The target is a bacterial type II toxin-antitoxin system RelE/ParE family toxin.

Target sequence: MVQVHISRPAEADLEHIFAVSLERWGEDGRARYLALVKAAFHAIASDPKGPTTRDRSALLAGTRSLHLRHVPGDHRVRDPVHVIFYRAGRASVEIVRVLHERMDPGDHLPRPSSRRRARRR

Starting nanobody, numbered sequentially along the chain: QVQLQESGGGLVQPGGSLRLSCAASGFTVSKYSMSWVRQAPGEGREWVSDIWRIGGLIYYADSVKGRFTIARDNVKNTLYLLMDSLKSDDTAVYYCARAADENTFGLNPAYWGQGTQVTVSS

All structures and outcomes here come from computation, and none reflects a measured affinity.

## Step 1: position 107

Changing L to I at position 107, in the binder's CDR3, is predicted to be helpful, and the variant becomes the running best. The leucine lies against target M1, K38, F41 and H42, whereas the isoleucine touches M1 and the strand residue V4. Elsewhere, binder W52 trades target F41 for F18, binder F105 and N108 add contacts with target I6 and Q3 respectively, and binder R53 is no longer near the like-charged target R8. The side chain stays hydrophobic, so the benefit may come from how its shape lets the interface settle.

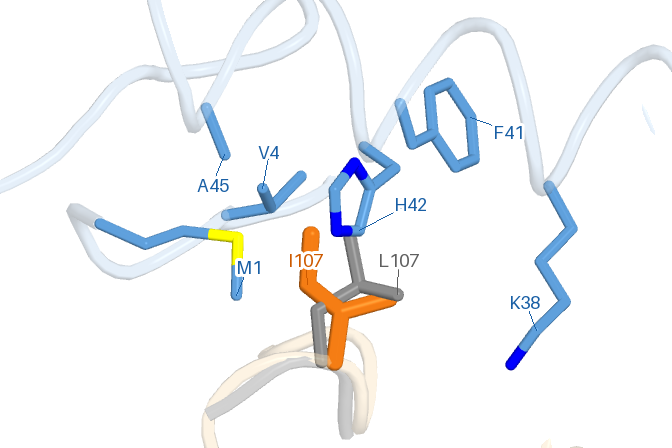
L to I at position 107, with the old side chain gray, the new one orange and target residues including M1, V4, K38 and F41 blue. In every panel, a dashed line is a polar contact in that particular model; only those that persist from model to model count as bonds in the text.

## Step 2: position 58

I to T at position 58, in CDR2, is predicted to be harmful, so isoleucine stays. Either side chain only grazes target L34, and the contacts do not explain the loss.

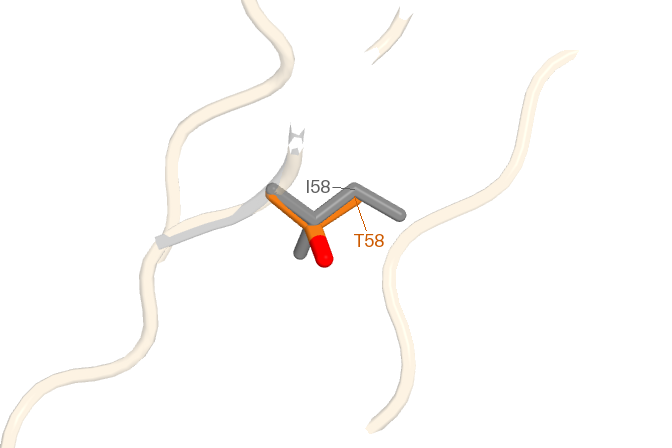
I to T at position 58, with no target residue near enough to draw.

## Step 3: positions 30, 31 and 33

Three CDR1 mutations, S to G at position 30, K to D at position 31 and S to D at position 33, are together predicted to be helpful and are carried forward. None of these positions holds a consistent contact with the target, before or after. The loop becomes more negative, which might suit the target's many basic residues, but no single mutation can be credited.

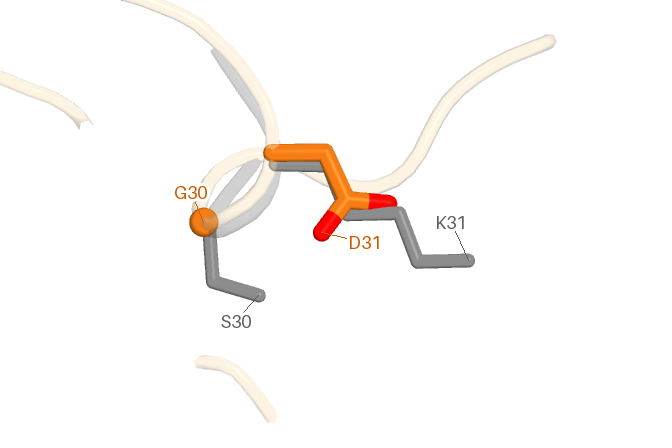
S to G at position 30 and K to D at position 31, with no target residue in range.

## Step 4: position 100

In CDR3, A to V at position 100 is predicted to be very harmful and is dropped. The alanine just brushes target Q3. With valine, the binder adopts a different pose and this position has no lasting contact. I suspect the branched side chain disturbs the shape of the loop.

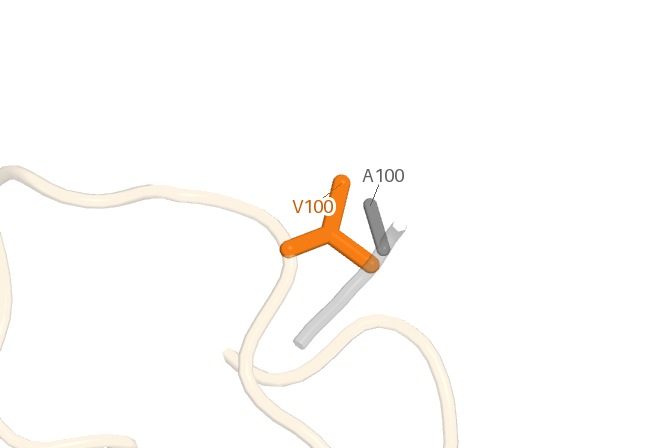
A to V at position 100, with the old binder laid onto the new pose and no target residue nearby.

## Step 5: positions 59 and 105

Pairing Y to R at position 59 with F to R at position 105 is predicted to be severely harmful. In the running best, which stands, Y59 in CDR2 rests on target helix residues L34, A35 and K38. F105 in CDR3 sits among target V4, I6, K38 and F41, with a main-chain hydrogen bond to V4. The variant cannot be placed reliably. Putting positive charges on largely hydrophobic surfaces beside target K38 is a plausible cause, though the two effects cannot be separated.

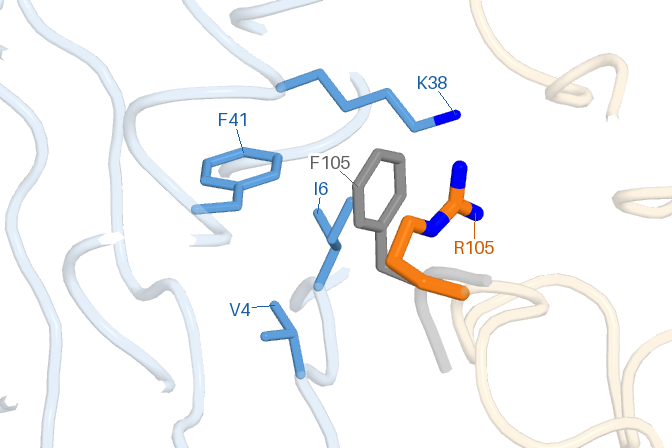
F to R at position 105, with target V4, I6, K38 and F41.

## Step 6: positions 53, 54 and 59

R to N at position 53, I to K at position 54 and Y to F at position 59, all in CDR2, are predicted to be very harmful as a set, and none is kept. Beforehand, binder R53 forms a salt bridge with target E11, binder I54 lies along E11 and E15, and binder Y59 covers L34, A35 and K38. Afterwards no convincing binding mode emerges. Asparagine cannot supply the salt bridge, and a lysine next door apparently does not rescue the combination.

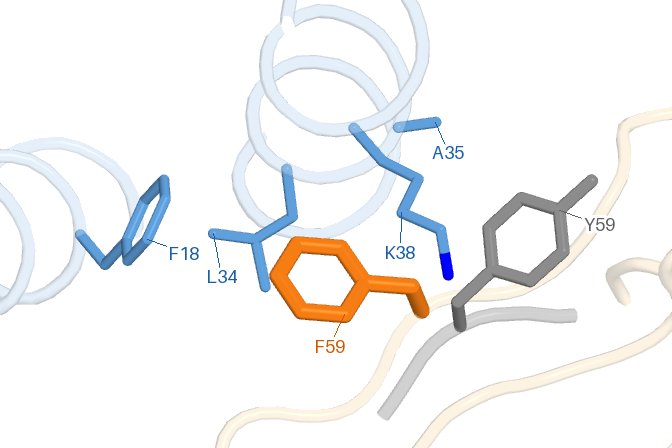
Y to F at position 59, with target F18, L34, A35 and K38.

## Step 7: position 54

On its own, I to N at position 54 is predicted to be strongly harmful, leaving the running best unchanged. The isoleucine leans on target E11 and E15, while the asparagine variant has no dependable pose. Glutamates have nonpolar methylene groups beneath their charged tips, and a hydrophobic side chain probably fits this helix face better than a small amide.

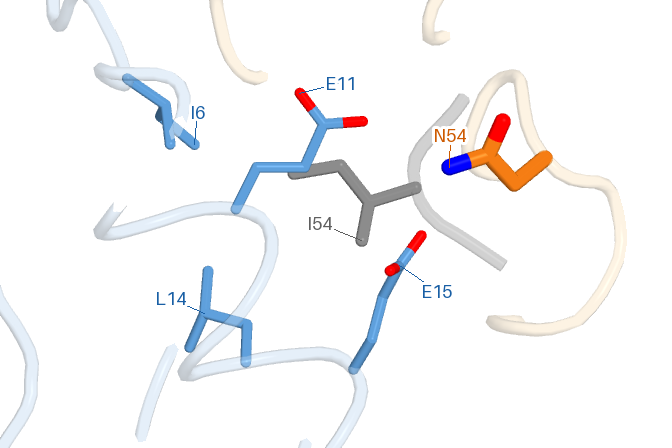
I to N at position 54, laid onto the earlier pose, with target I6, E11, L14 and E15.

## Step 8: positions 59 and 108

Y to S at position 59 with N to P at position 108 is predicted to be harmful, and both are discarded. Serine hydrogen bonds to target K38 but gives up the tyrosine's broad contact with the helix. In CDR3, N108 touches target M1 and Q3, hydrogen bonding to the M1 backbone and, through its own backbone, to Q3. Proline, which has no backbone NH, only skims M1, V2 and Q3. The salt bridge from binder D62 to target R76 also goes, binder F105 loses target I6, and binder W52 shifts from target F18 to F41, so the cost may be spread widely.

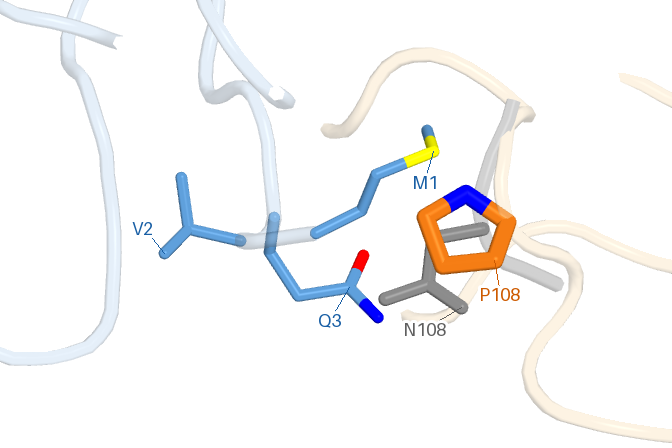
N to P at position 108, with target M1, V2 and Q3.

## Step 9: position 107

The mutation I to W at position 107 is predicted to be highly harmful, so isoleucine remains. In the running best it fits between target V4, K38 and H42, but with tryptophan the binder's placement becomes uncertain. The site accommodates leucine or isoleucine, and an indole is probably too large.

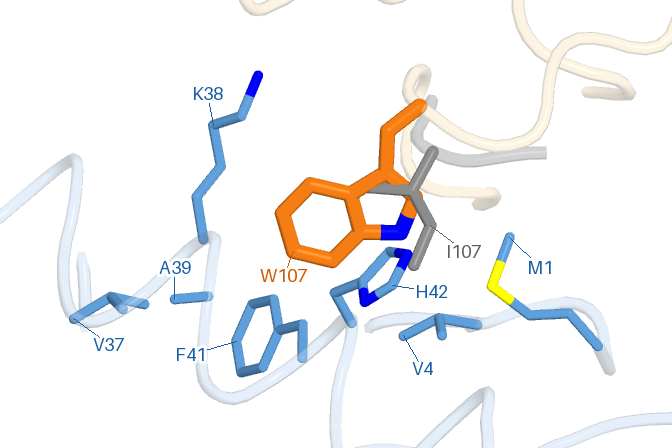
I to W at position 107, with target residues including M1, V4, K38, F41 and H42.

## Step 10: positions 52, 105 and 108

Combining W to M at position 52, F to W at position 105 and N to Q at position 108 is predicted to be very harmful, and the running best holds. Binder W52, in CDR2, ordinarily meets target F18 and L34, while binder F105 and N108 engage the target's N-terminal stretch. The variant yields no trustworthy complex. Each mutation roughly preserves polarity but alters size, which suggests that shape matters at one or more of these sites.

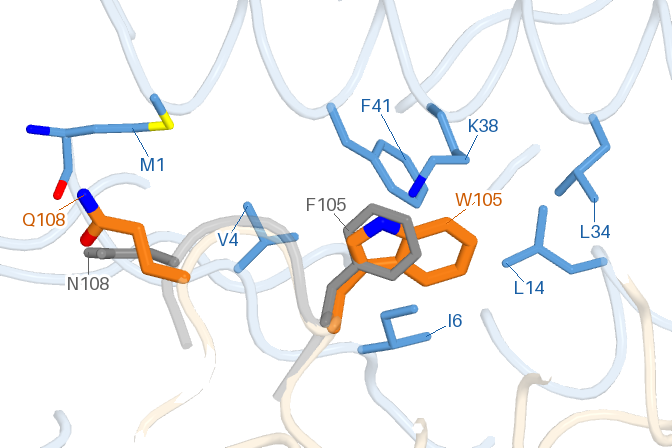
F to W at position 105 and N to Q at position 108, with target residues including M1, V4, I6 and F41.

## Step 11: positions 53, 58 and 105

Together, R to K at position 53, I to W at position 58 and F to V at position 105 are predicted to be strongly harmful and are not retained. Much of the interface survives. The lysine keeps the salt bridge to target E11, and the tryptophan adds a backbone hydrogen bond to target R30. The valine keeps the main-chain bond and still touches target V4, I6 and F41, though not K38. Binder Y59 loses target L34, and binder W52 moves from target F18 to F41. Valine may underfill the phenylalanine's site, but the other mutations could contribute.

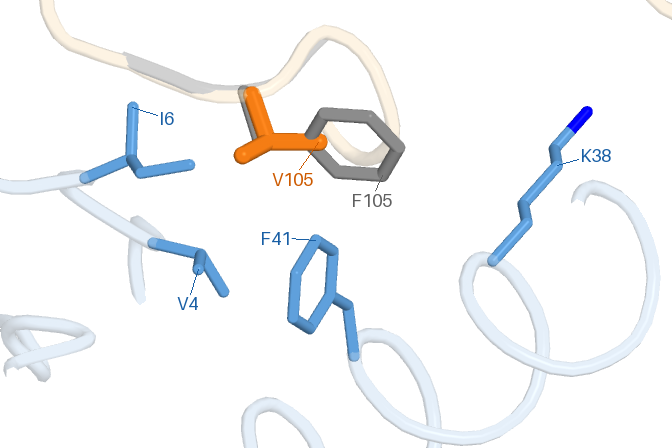
F to V at position 105, with target V4, I6, K38 and F41.

## Step 12: position 100

A to G at position 100 is predicted to be severely harmful, so alanine is kept. Its only contact is a glancing one with target Q3, yet without the methyl group the binder finds no well-defined pose. Since valine also fares badly, alanine may support the CDR3 conformation, with glycine too flexible and valine too bulky.

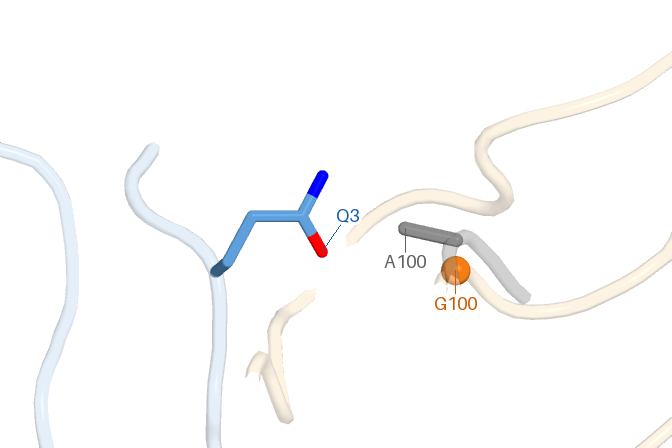
A to G at position 100, laid onto the earlier pose, with target Q3.

## Step 13: positions 55 and 108

G to L at position 55 and N to T at position 108 are jointly predicted to be helpful, and both enter the running best. In CDR2, the glycine hardly reaches target E15, whereas leucine lies against it. Threonine stays in contact with target M1 and Q3 but loses the asparagine's hydrogen bonds. Binder W52 switches from target F18 to F41, and binder I54 and Y59 let go of target E15 and L34 respectively. Added nonpolar contact may outweigh these losses, although neither mutation is tested alone.

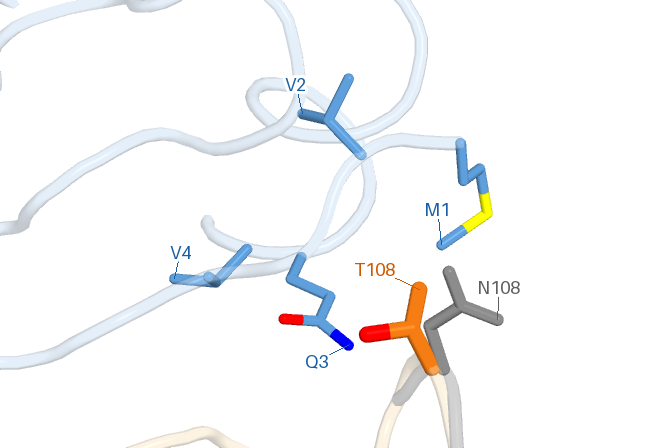
N to T at position 108, with target M1, V2, Q3 and V4.

## Step 14: positions 57 and 105

Making L to F at position 57 alongside F to T at position 105 is predicted to be very harmful, and neither is kept. At 57, in CDR2, phenylalanine retains target F18 and L34 but loses R30. At 105, threonine preserves the main-chain bond and the contacts with target V4, I6 and F41. Binder I54 and Y59 even regain target E15 and L34. The contacts alone hardly explain so large a drop, but a small polar residue probably fills the hydrophobic site at 105 poorly.

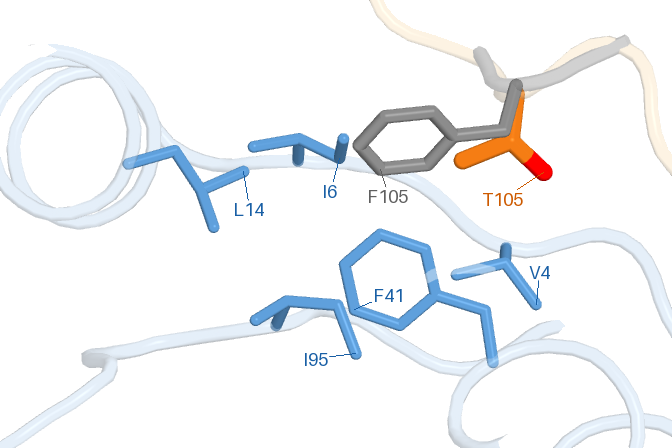
F to T at position 105, with target V4, I6, L14, F41 and I95.

## Step 15: positions 53 and 103

R to H at position 53 plus N to F at position 103 is predicted to be highly harmful and is set aside. In the running best, R53 pairs with target E11, and N103 in CDR3 makes a main-chain hydrogen bond to target I6. No reliable arrangement is found for the variant. Histidine is shorter and mostly neutral, so it is unlikely to keep the salt bridge, and the phenyl ring might crowd the target strand.

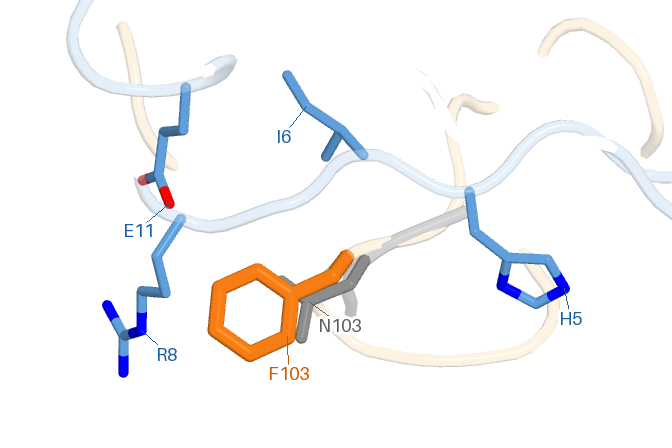
N to F at position 103, with target H5, I6, R8 and E11.

## Step 16: position 54

Changing I to Y at position 54 is predicted to be very harmful, and isoleucine stays. It sits against target E11, whereas the tyrosine variant cannot be positioned with confidence. Taken with the asparagine result, this suggests a site suited to a compact aliphatic side chain.

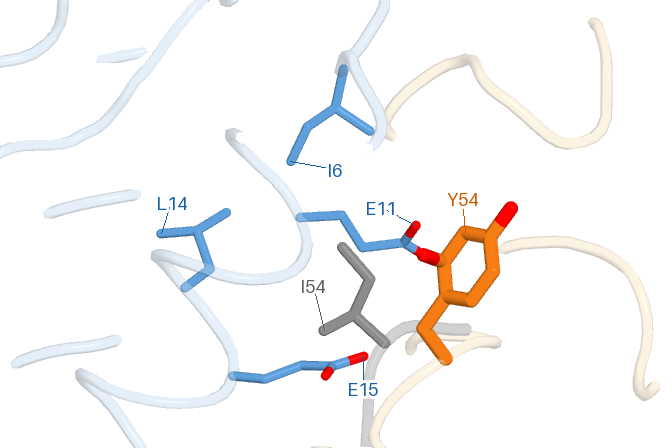
I to Y at position 54, with target I6, E11, L14 and E15.

## What the predictions favor

The overall best is the design from step 13, with a confidently modelled interface that is predicted to be far better than the starting one. It differs from the start by carrying G30, D31, D33, L55, I107 and T108.

Final sequence: QVQLQESGGGLVQPGGSLRLSCAASGFTVGDYDMSWVRQAPGEGREWVSDIWRILGLIYYADSVKGRFTIARDNVKNTLYLLMDSLKSDDTAVYYCARAADENTFGITPAYWGQGTQVTVSS

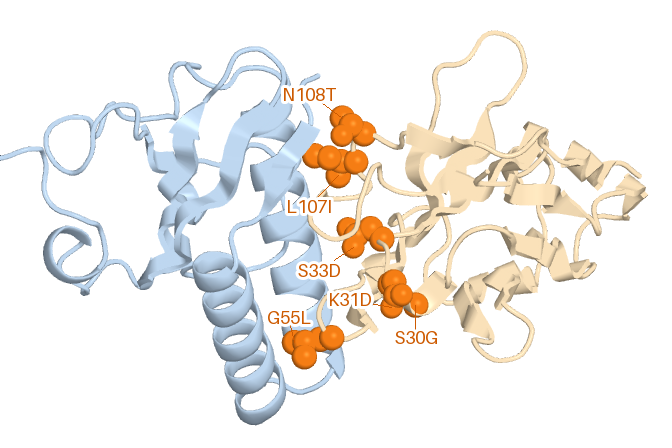
The whole final complex, with the target pale blue, the binder pale orange and side chains that differ from the start as orange spheres.

The predictions favor a CDR3 that pairs with the target's N-terminal strand, through main-chain bonds from binder N103 to target I6 and from binder F105 to target V4. Phenylalanine at 105 and isoleucine at 107 cover the hydrophobic surface around target V4 and F41, with binder T108 against target M1 and Q3.

Along the target helices, they favor aromatic side chains at binder positions 52 and 59 and aliphatic ones at 54, 55 and 57. Salt bridges link binder D50, R53 and D62 to target K38, E11 and R76 respectively. Alanine at 100, isoleucine at 58 and the more acidic CDR1 are also preferred, despite little or no direct contact.

The clearest things to avoid are a polar or aromatic residue at 54, tryptophan's bulk at 107, and a larger or smaller side chain at 100. Every variant that replaces binder R53, Y59 or F105 also fares worse, though always alongside other mutations, so the case for keeping them is less direct.